# Designing a nanobody against a Taibaiella STAS domain-containing protein

The target, a STAS domain-containing protein from Taibaiella: MEFKIDTKPTYTVITPETGALSANLAEEIRQKIAELTITGSHNFIVNLHNCSDMEIAAGNQLIELHQSLYNQDSSLVFTEVPECVLQTMKQQQFHLSLNLTPSMQEAVDIISMEVLERDLFKEL

The starting nanobody, numbered sequentially along its chain: DVQLVESGGGLVQPGGSLRLSCAASESNFERYAMAWYRQGPGEQRELVAVISRRGRTGYADSVKGRFTISRDNAKNMVYLLMSNLRPEDTAVYYCNRDASDPWGQGTQVTVSS

All structures and binding effects described here come from computation, and none were measured.

## Round 1: R31Y

The CDR1 change R31Y left predicted binding about the same. The original arginine only grazed target E106 and M113, whereas the tyrosine lay against M113. An aromatic ring is a natural partner for methionine, but this contact brought no clear gain, and the starting sequence remained the working design.

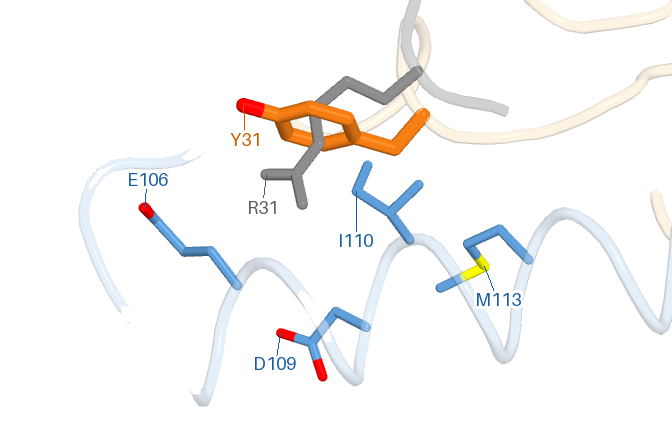
Binder change R31Y beside target E106, D109, I110 and M113, with the old side chain gray, the new one orange and target residues blue. Each close-up shows one of several predicted models, with close polar atoms joined by dashes; some don't hold up in repeat predictions, and the text doesn't count them.

## Round 2: R54Y

With R54Y in CDR2, the nanobody ranked level with the working design. The arginine had made a hydrogen bond to target N99, and the tyrosine instead rested against target Y70. Trading a polar contact for an aromatic one seems to have been an even exchange, and the change was not kept.

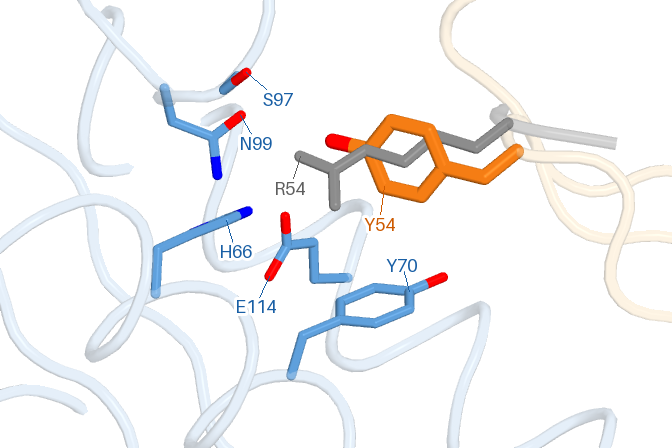
Binder change R54Y with target H66, Y70, S97, N99 and E114.

## Round 3: R56S+G58Y+D98T

The modelled interface deteriorated sharply with R56S+G58Y+D98T. In the working design, R56 of CDR2 lay against target F121, nearby G58 skimmed F121 and L124, and D98 of CDR3 met target L116. The variant could not be placed reliably on the target, so its contacts are unknown. Shortening the arginine may have removed useful packing, and tyrosine may have crowded the glycine's site, but the effects cannot be separated.

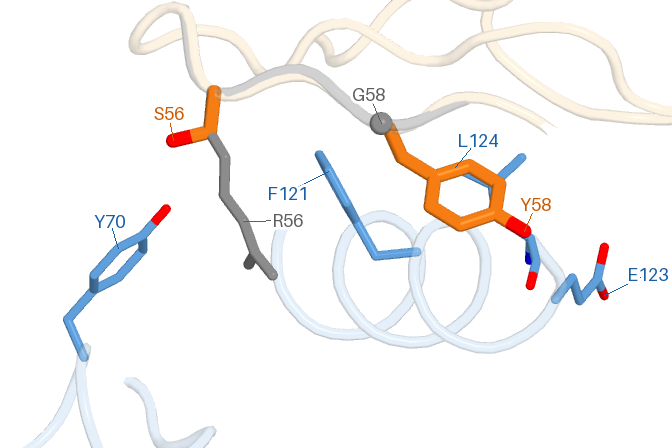
Binder changes G58Y and R56S, laid onto the earlier design's pose, with target Y70, F121, E123 and L124.

## Round 4: R53E+G58S+D98Y

Predicted binding was much weaker for R53E+G58S+D98Y, which yielded no dependable model of the complex. R53 in CDR2 had formed a hydrogen bond to target N99 and a salt bridge to target E114. A glutamate there would bring negative charge toward E114, making repulsion a plausible cause. However, binder positions 58 and 98 were also altered and could share the blame.

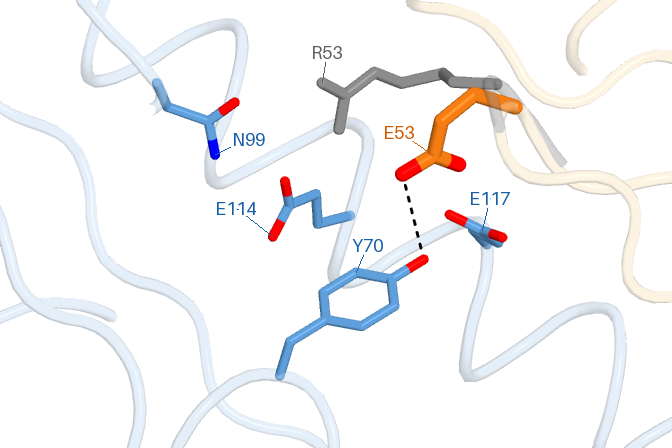
Binder change R53E with target Y70, N99, E114 and E117.

## Round 5: D98F

On its own, D98F was predicted to be harmful. The CDR3 aspartate had touched target L116, and phenylalanine reached both L116 and M113. Elsewhere, binder R31 gained a salt bridge to target E106, and binder R54 a hydrogen bond to the backbone of target L96. These seemingly favorable contacts do not explain the decline, a reminder that a richer contact pattern need not rank higher. D98 stayed.

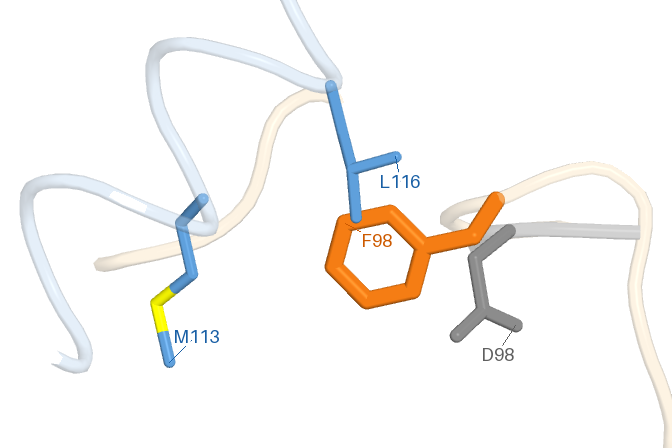
Binder change D98F with target M113 and L116.

## Round 6: G58M

G58M ranked far below the working design, and its position on the target was uncertain. The CDR2 glycine had made only slight contact with target F121 and L124, which might have looked like an invitation to add a hydrophobic side chain. Yet every variant that replaced G58, here and in rounds 3 and 4, fared badly. The site may have little room, or the backbone may need glycine's flexibility.

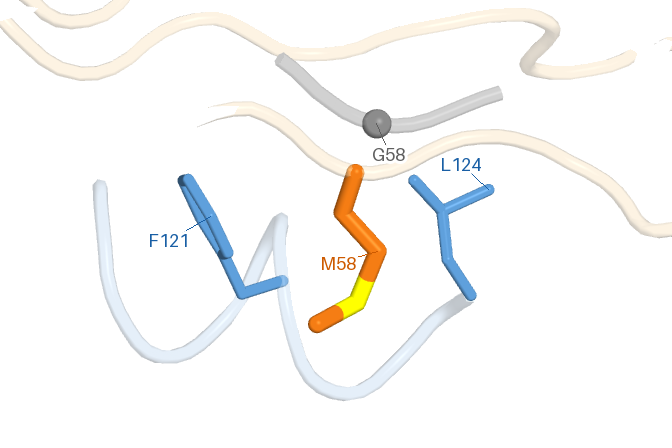
Binder change G58M with target F121 and L124.

## Round 7: S52T

The CDR2 change S52T was predicted to be harmless, though no real help. Threonine sat against target E117 and F121 just as serine had, and the backbone of binder R53 gained a hydrogen bond to E117. The extra methyl group was apparently tolerated, but the working design kept serine.

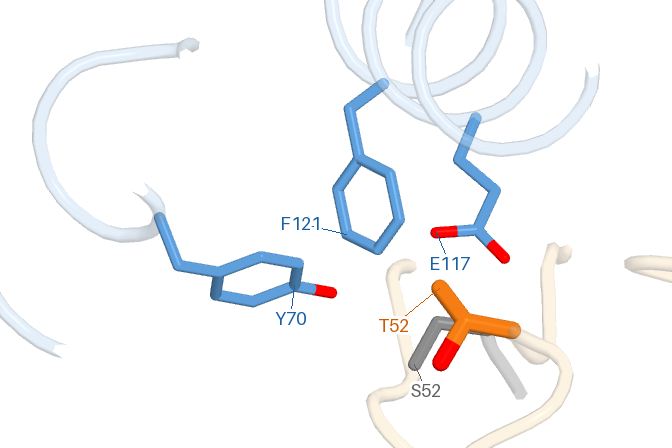
Binder change S52T with target Y70, E117 and F121.

## Round 8: Y32H+V50M+Y59K

Combining Y32H+V50M+Y59K made predicted binding far weaker. Beforehand, Y32 of CDR1 had leaned on target M113. In CDR2, V50 had nestled among target L120, F121 and L124, while Y59 just reached L124. A longer methionine might fit poorly in the valine's place, but with no trustworthy bound structure and several changes at once, the cause remained open.

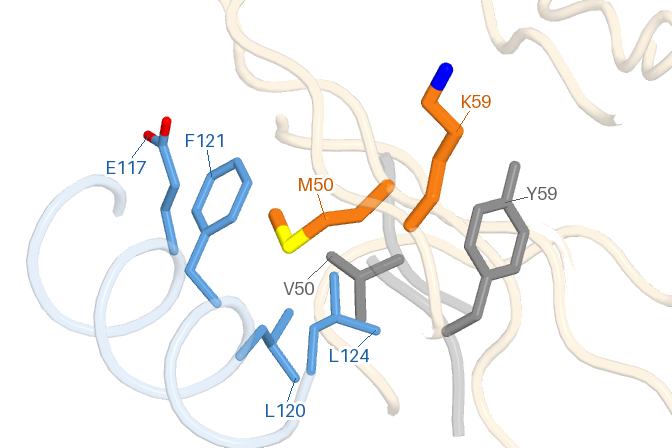
Binder changes V50M and Y59K with target E117, L120, F121 and L124.

## Round 9: R31P+S52F+R97N

R31P+S52F+R97N also ranked far lower, and no convincing binding arrangement emerged. Binder R31 had been only marginally in contact with target E106 and M113, as had R97 of CDR3 with target L120. Binder S52, however, sat directly against target E117 and F121, where a phenyl ring may be too large. Proline could equally have distorted CDR1, so no single change can be blamed.

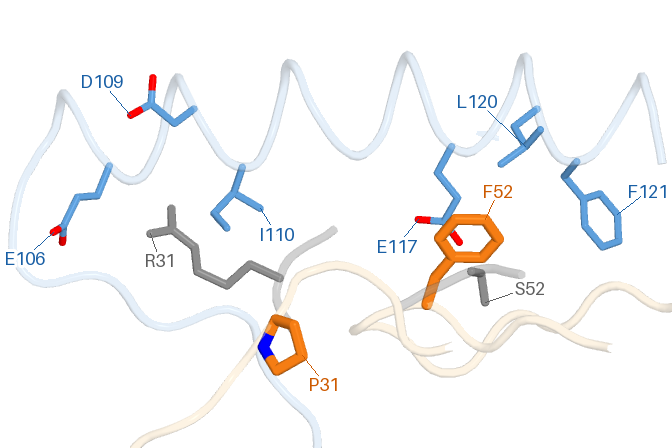
Binder changes S52F and R31P with target E106, D109, I110, E117, L120 and F121.

## Round 10: V50S

The single change V50S was predicted to be very harmful, leaving the nanobody without a well-defined place on the target. The CDR2 valine had engaged the hydrophobic patch formed by target L120, F121 and L124. Serine is smaller and polar, so it would probably cover this patch poorly while burying a hydroxyl group without a partner. The starting sequence was still the working design.

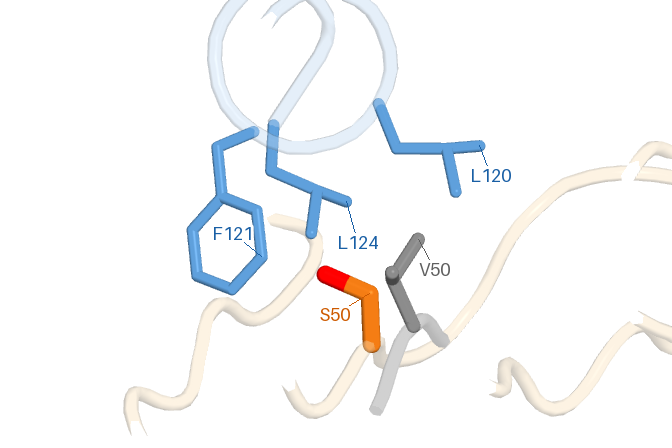
Binder change V50S with target L120, F121 and L124.

## Round 11: S52G+R54Y+A99R

The modelled interface improved with S52G+R54Y+A99R, which became the working design. In CDR2, glycine at 52 only brushed target Y70, E117 and F121, where serine had pressed against the latter two. Y54 lay against target H66 and Y70 while retaining the arginine's hydrogen bond to target N99. In CDR3, binder A99 had lacked a steady partner, but R99 formed a salt bridge to target E123.

Unchanged binder residues gained contacts too. R31 met target I110, while R56 formed a salt bridge, and the R53 backbone a hydrogen bond, to target E117. Removing the serine side chain may have let CDR2 settle around E117, with R99 adding charge complementarity. The gain belongs to the combination, however, and R54Y alone had been neutral.

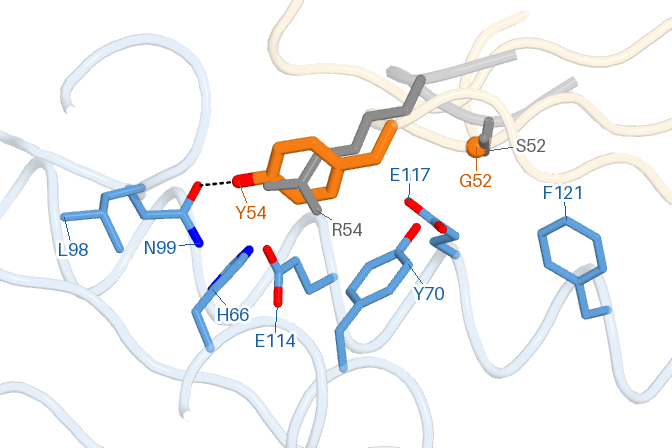
Binder changes R54Y and S52G with target H66, Y70, L98, N99, E114, E117 and F121.

## Round 12: R31Y

Tried again on the new working design, R31Y strengthened predicted binding and was carried forward. Both the arginine and the tyrosine at this CDR1 position lay against target I110. A ring may suit that nonpolar side chain better than a flexible, charged group does. The same change was neutral in round 1, so its value apparently depended on the round 11 changes, which had brought position 31 into contact with I110.

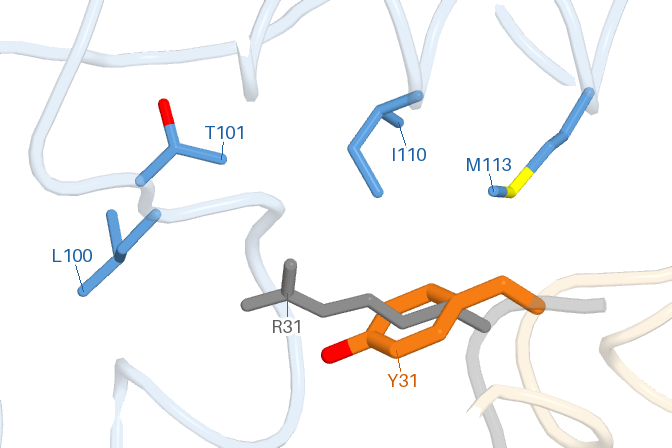
Binder change R31Y with target L100, T101, I110 and M113.

## Round 13: Y32Q

Y32Q ranked higher and joined the working design. Glutamine kept the CDR1 tyrosine's contact with target M113, and the differences appeared elsewhere. Binder N28 now reached M113 and binder A35 reached target L120, while Y54 stopped stacking against target H66 and D98 left target L116. The slimmer side chain may have let CDR1 sit closer to the target helix, although this mix of gains and losses does not settle the reason.

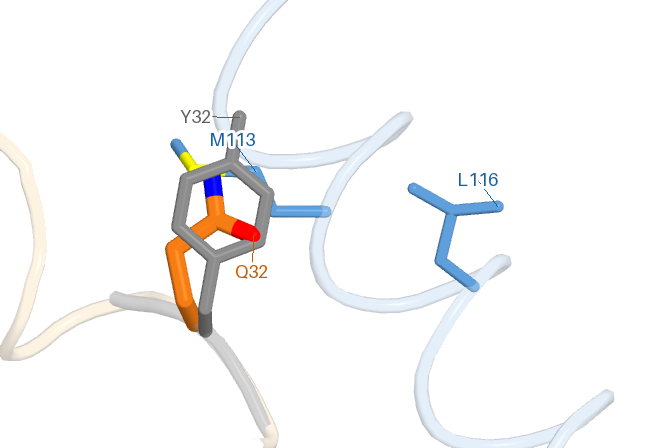
Binder change Y32Q with target M113 and L116.

## Round 14: G52S

Restoring serine with G52S weakened predicted binding, so glycine was retained. Serine made fuller contact with target E117 and F121 than glycine did, but binder R56 lost both its packing and its salt bridge with E117. This reversal isolated one of the round 11 changes and showed that the predictions favored glycine in this background. Its likely role is to leave room for R56 to reach the glutamate.

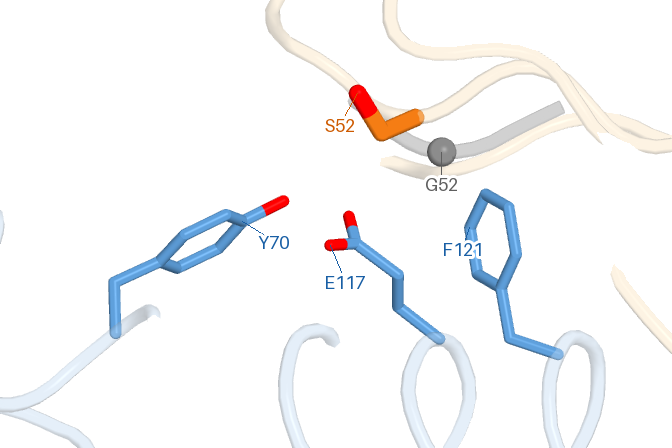
Binder change G52S with target Y70, E117 and F121.

## Round 15: Y54E

The modelled interface deteriorated with Y54E, and the change was dropped. Like the CDR2 tyrosine, glutamate made a hydrogen bond to target H66 and touched target Y70, but it also put negative charge close to target E114. Binder R53 gained packing against E114, while binder N28 and Q32 lost target M113 and R56 lost its packing against target E117. Charge repulsion may have shifted the nanobody, consistent with both arginine and tyrosine having been acceptable here.

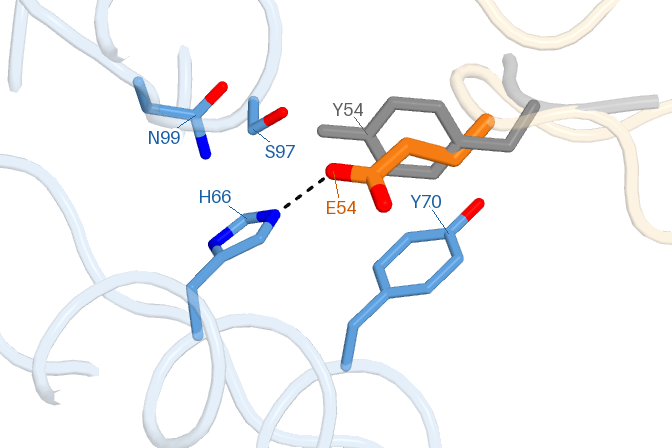
Binder change Y54E with target H66, Y70, S97 and N99.

## Round 16: R53F

Predicted binding was far weaker with R53F. The CDR2 arginine had rested against target Y70, donated a hydrogen bond to N99, paired with the charge of E114 and bonded to E117 through its backbone. Phenylalanine kept only a glancing contact with E117. Binder D98 regained target L116, but N28 lost target M113, A35 lost target L120, and Y54 lost its hydrogen bond to target H66. A nonpolar ring evidently could not replace this polar network, and R53 stayed.

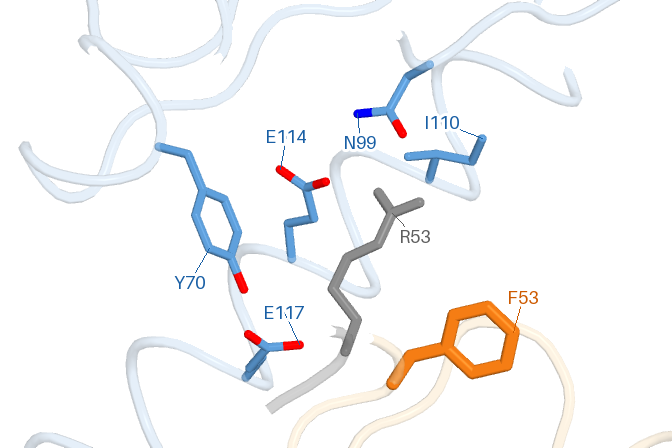
Binder change R53F with target Y70, N99, I110, E114 and E117.

## Round 17: R53S

R53S ranked far lower as well and was not kept. Serine preserved the backbone hydrogen bond to target E117 and added another to the same residue, while binder Y54 picked up a hydrogen bond to target N99. The arginine's own contacts with target Y70, N99 and E114 were gone. Since neither a large nonpolar residue nor a small polar one sufficed, this position probably needs both reach and positive charge.

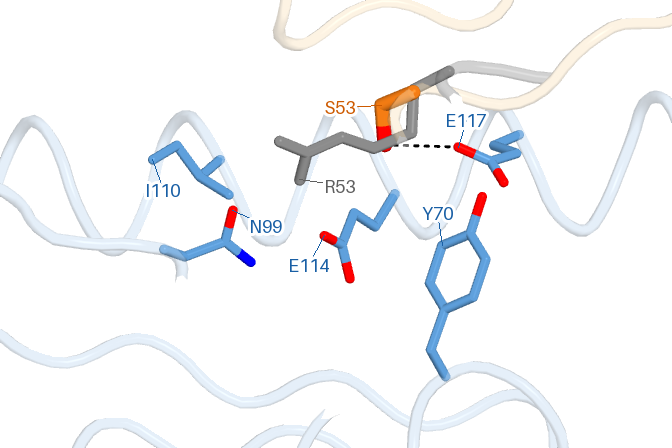
Binder change R53S with target Y70, N99, I110, E114 and E117.

## What the predictions favor

The best design was the one reached in round 13, carrying R31Y+Y32Q+S52G+R54Y+A99R. It ranked far above the start, and its interface was predicted with confidence.

Its sequence: DVQLVESGGGLVQPGGSLRLSCAASESNFEYQAMAWYRQGPGEQRELVAVIGRYGRTGYADSVKGRFTISRDNAKNMVYLLMSNLRPEDTAVYYCNRDRSDPWGQGTQVTVSS

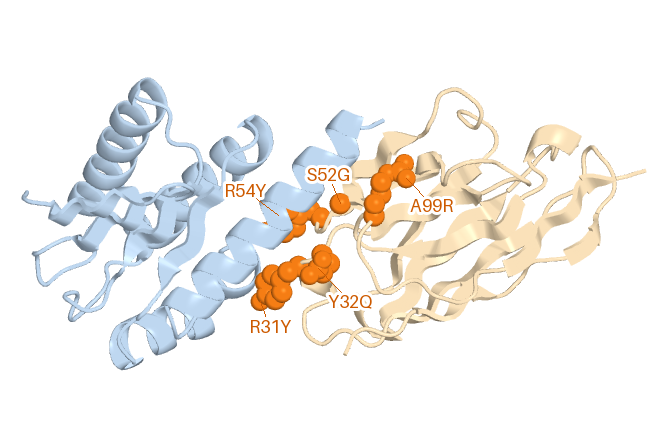
The whole final complex, with the target pale blue, the binder pale orange and side chains that differ from the start shown as orange spheres.

The modelled site is largely a helical target surface, from I110 to L124, that mixes nonpolar side chains with glutamates. The predictions favor covering the nonpolar parts. Binder V50, flanked by A35 and framework L47, covers the patch of target L120, F121 and L124. In CDR1, Y31 meets target I110 and M113, with N28 and Q32 also against M113. Tyrosine at 31 helped only after the round 11 changes, and glutamine was preferred to tyrosine at 32.

The glutamates are matched by long, positive side chains. Binder R53 pairs with target E114 and also engages N99 and Y70, a role that neither replacement tested alone could fill. Binder R56 pairs with target E117, apparently helped by the space at G52, and binder R99 pairs with target E123, though its contribution was never isolated. Binder Y54 supplies an uncharged ring beside target H66 and Y70.

The predictions argue against losing R53, placing an acid near target E114, making binder position 50 small and polar, or putting phenylalanine at 98. They favor keeping glycine at 52 and 58, even though both residues make little contact with the target themselves.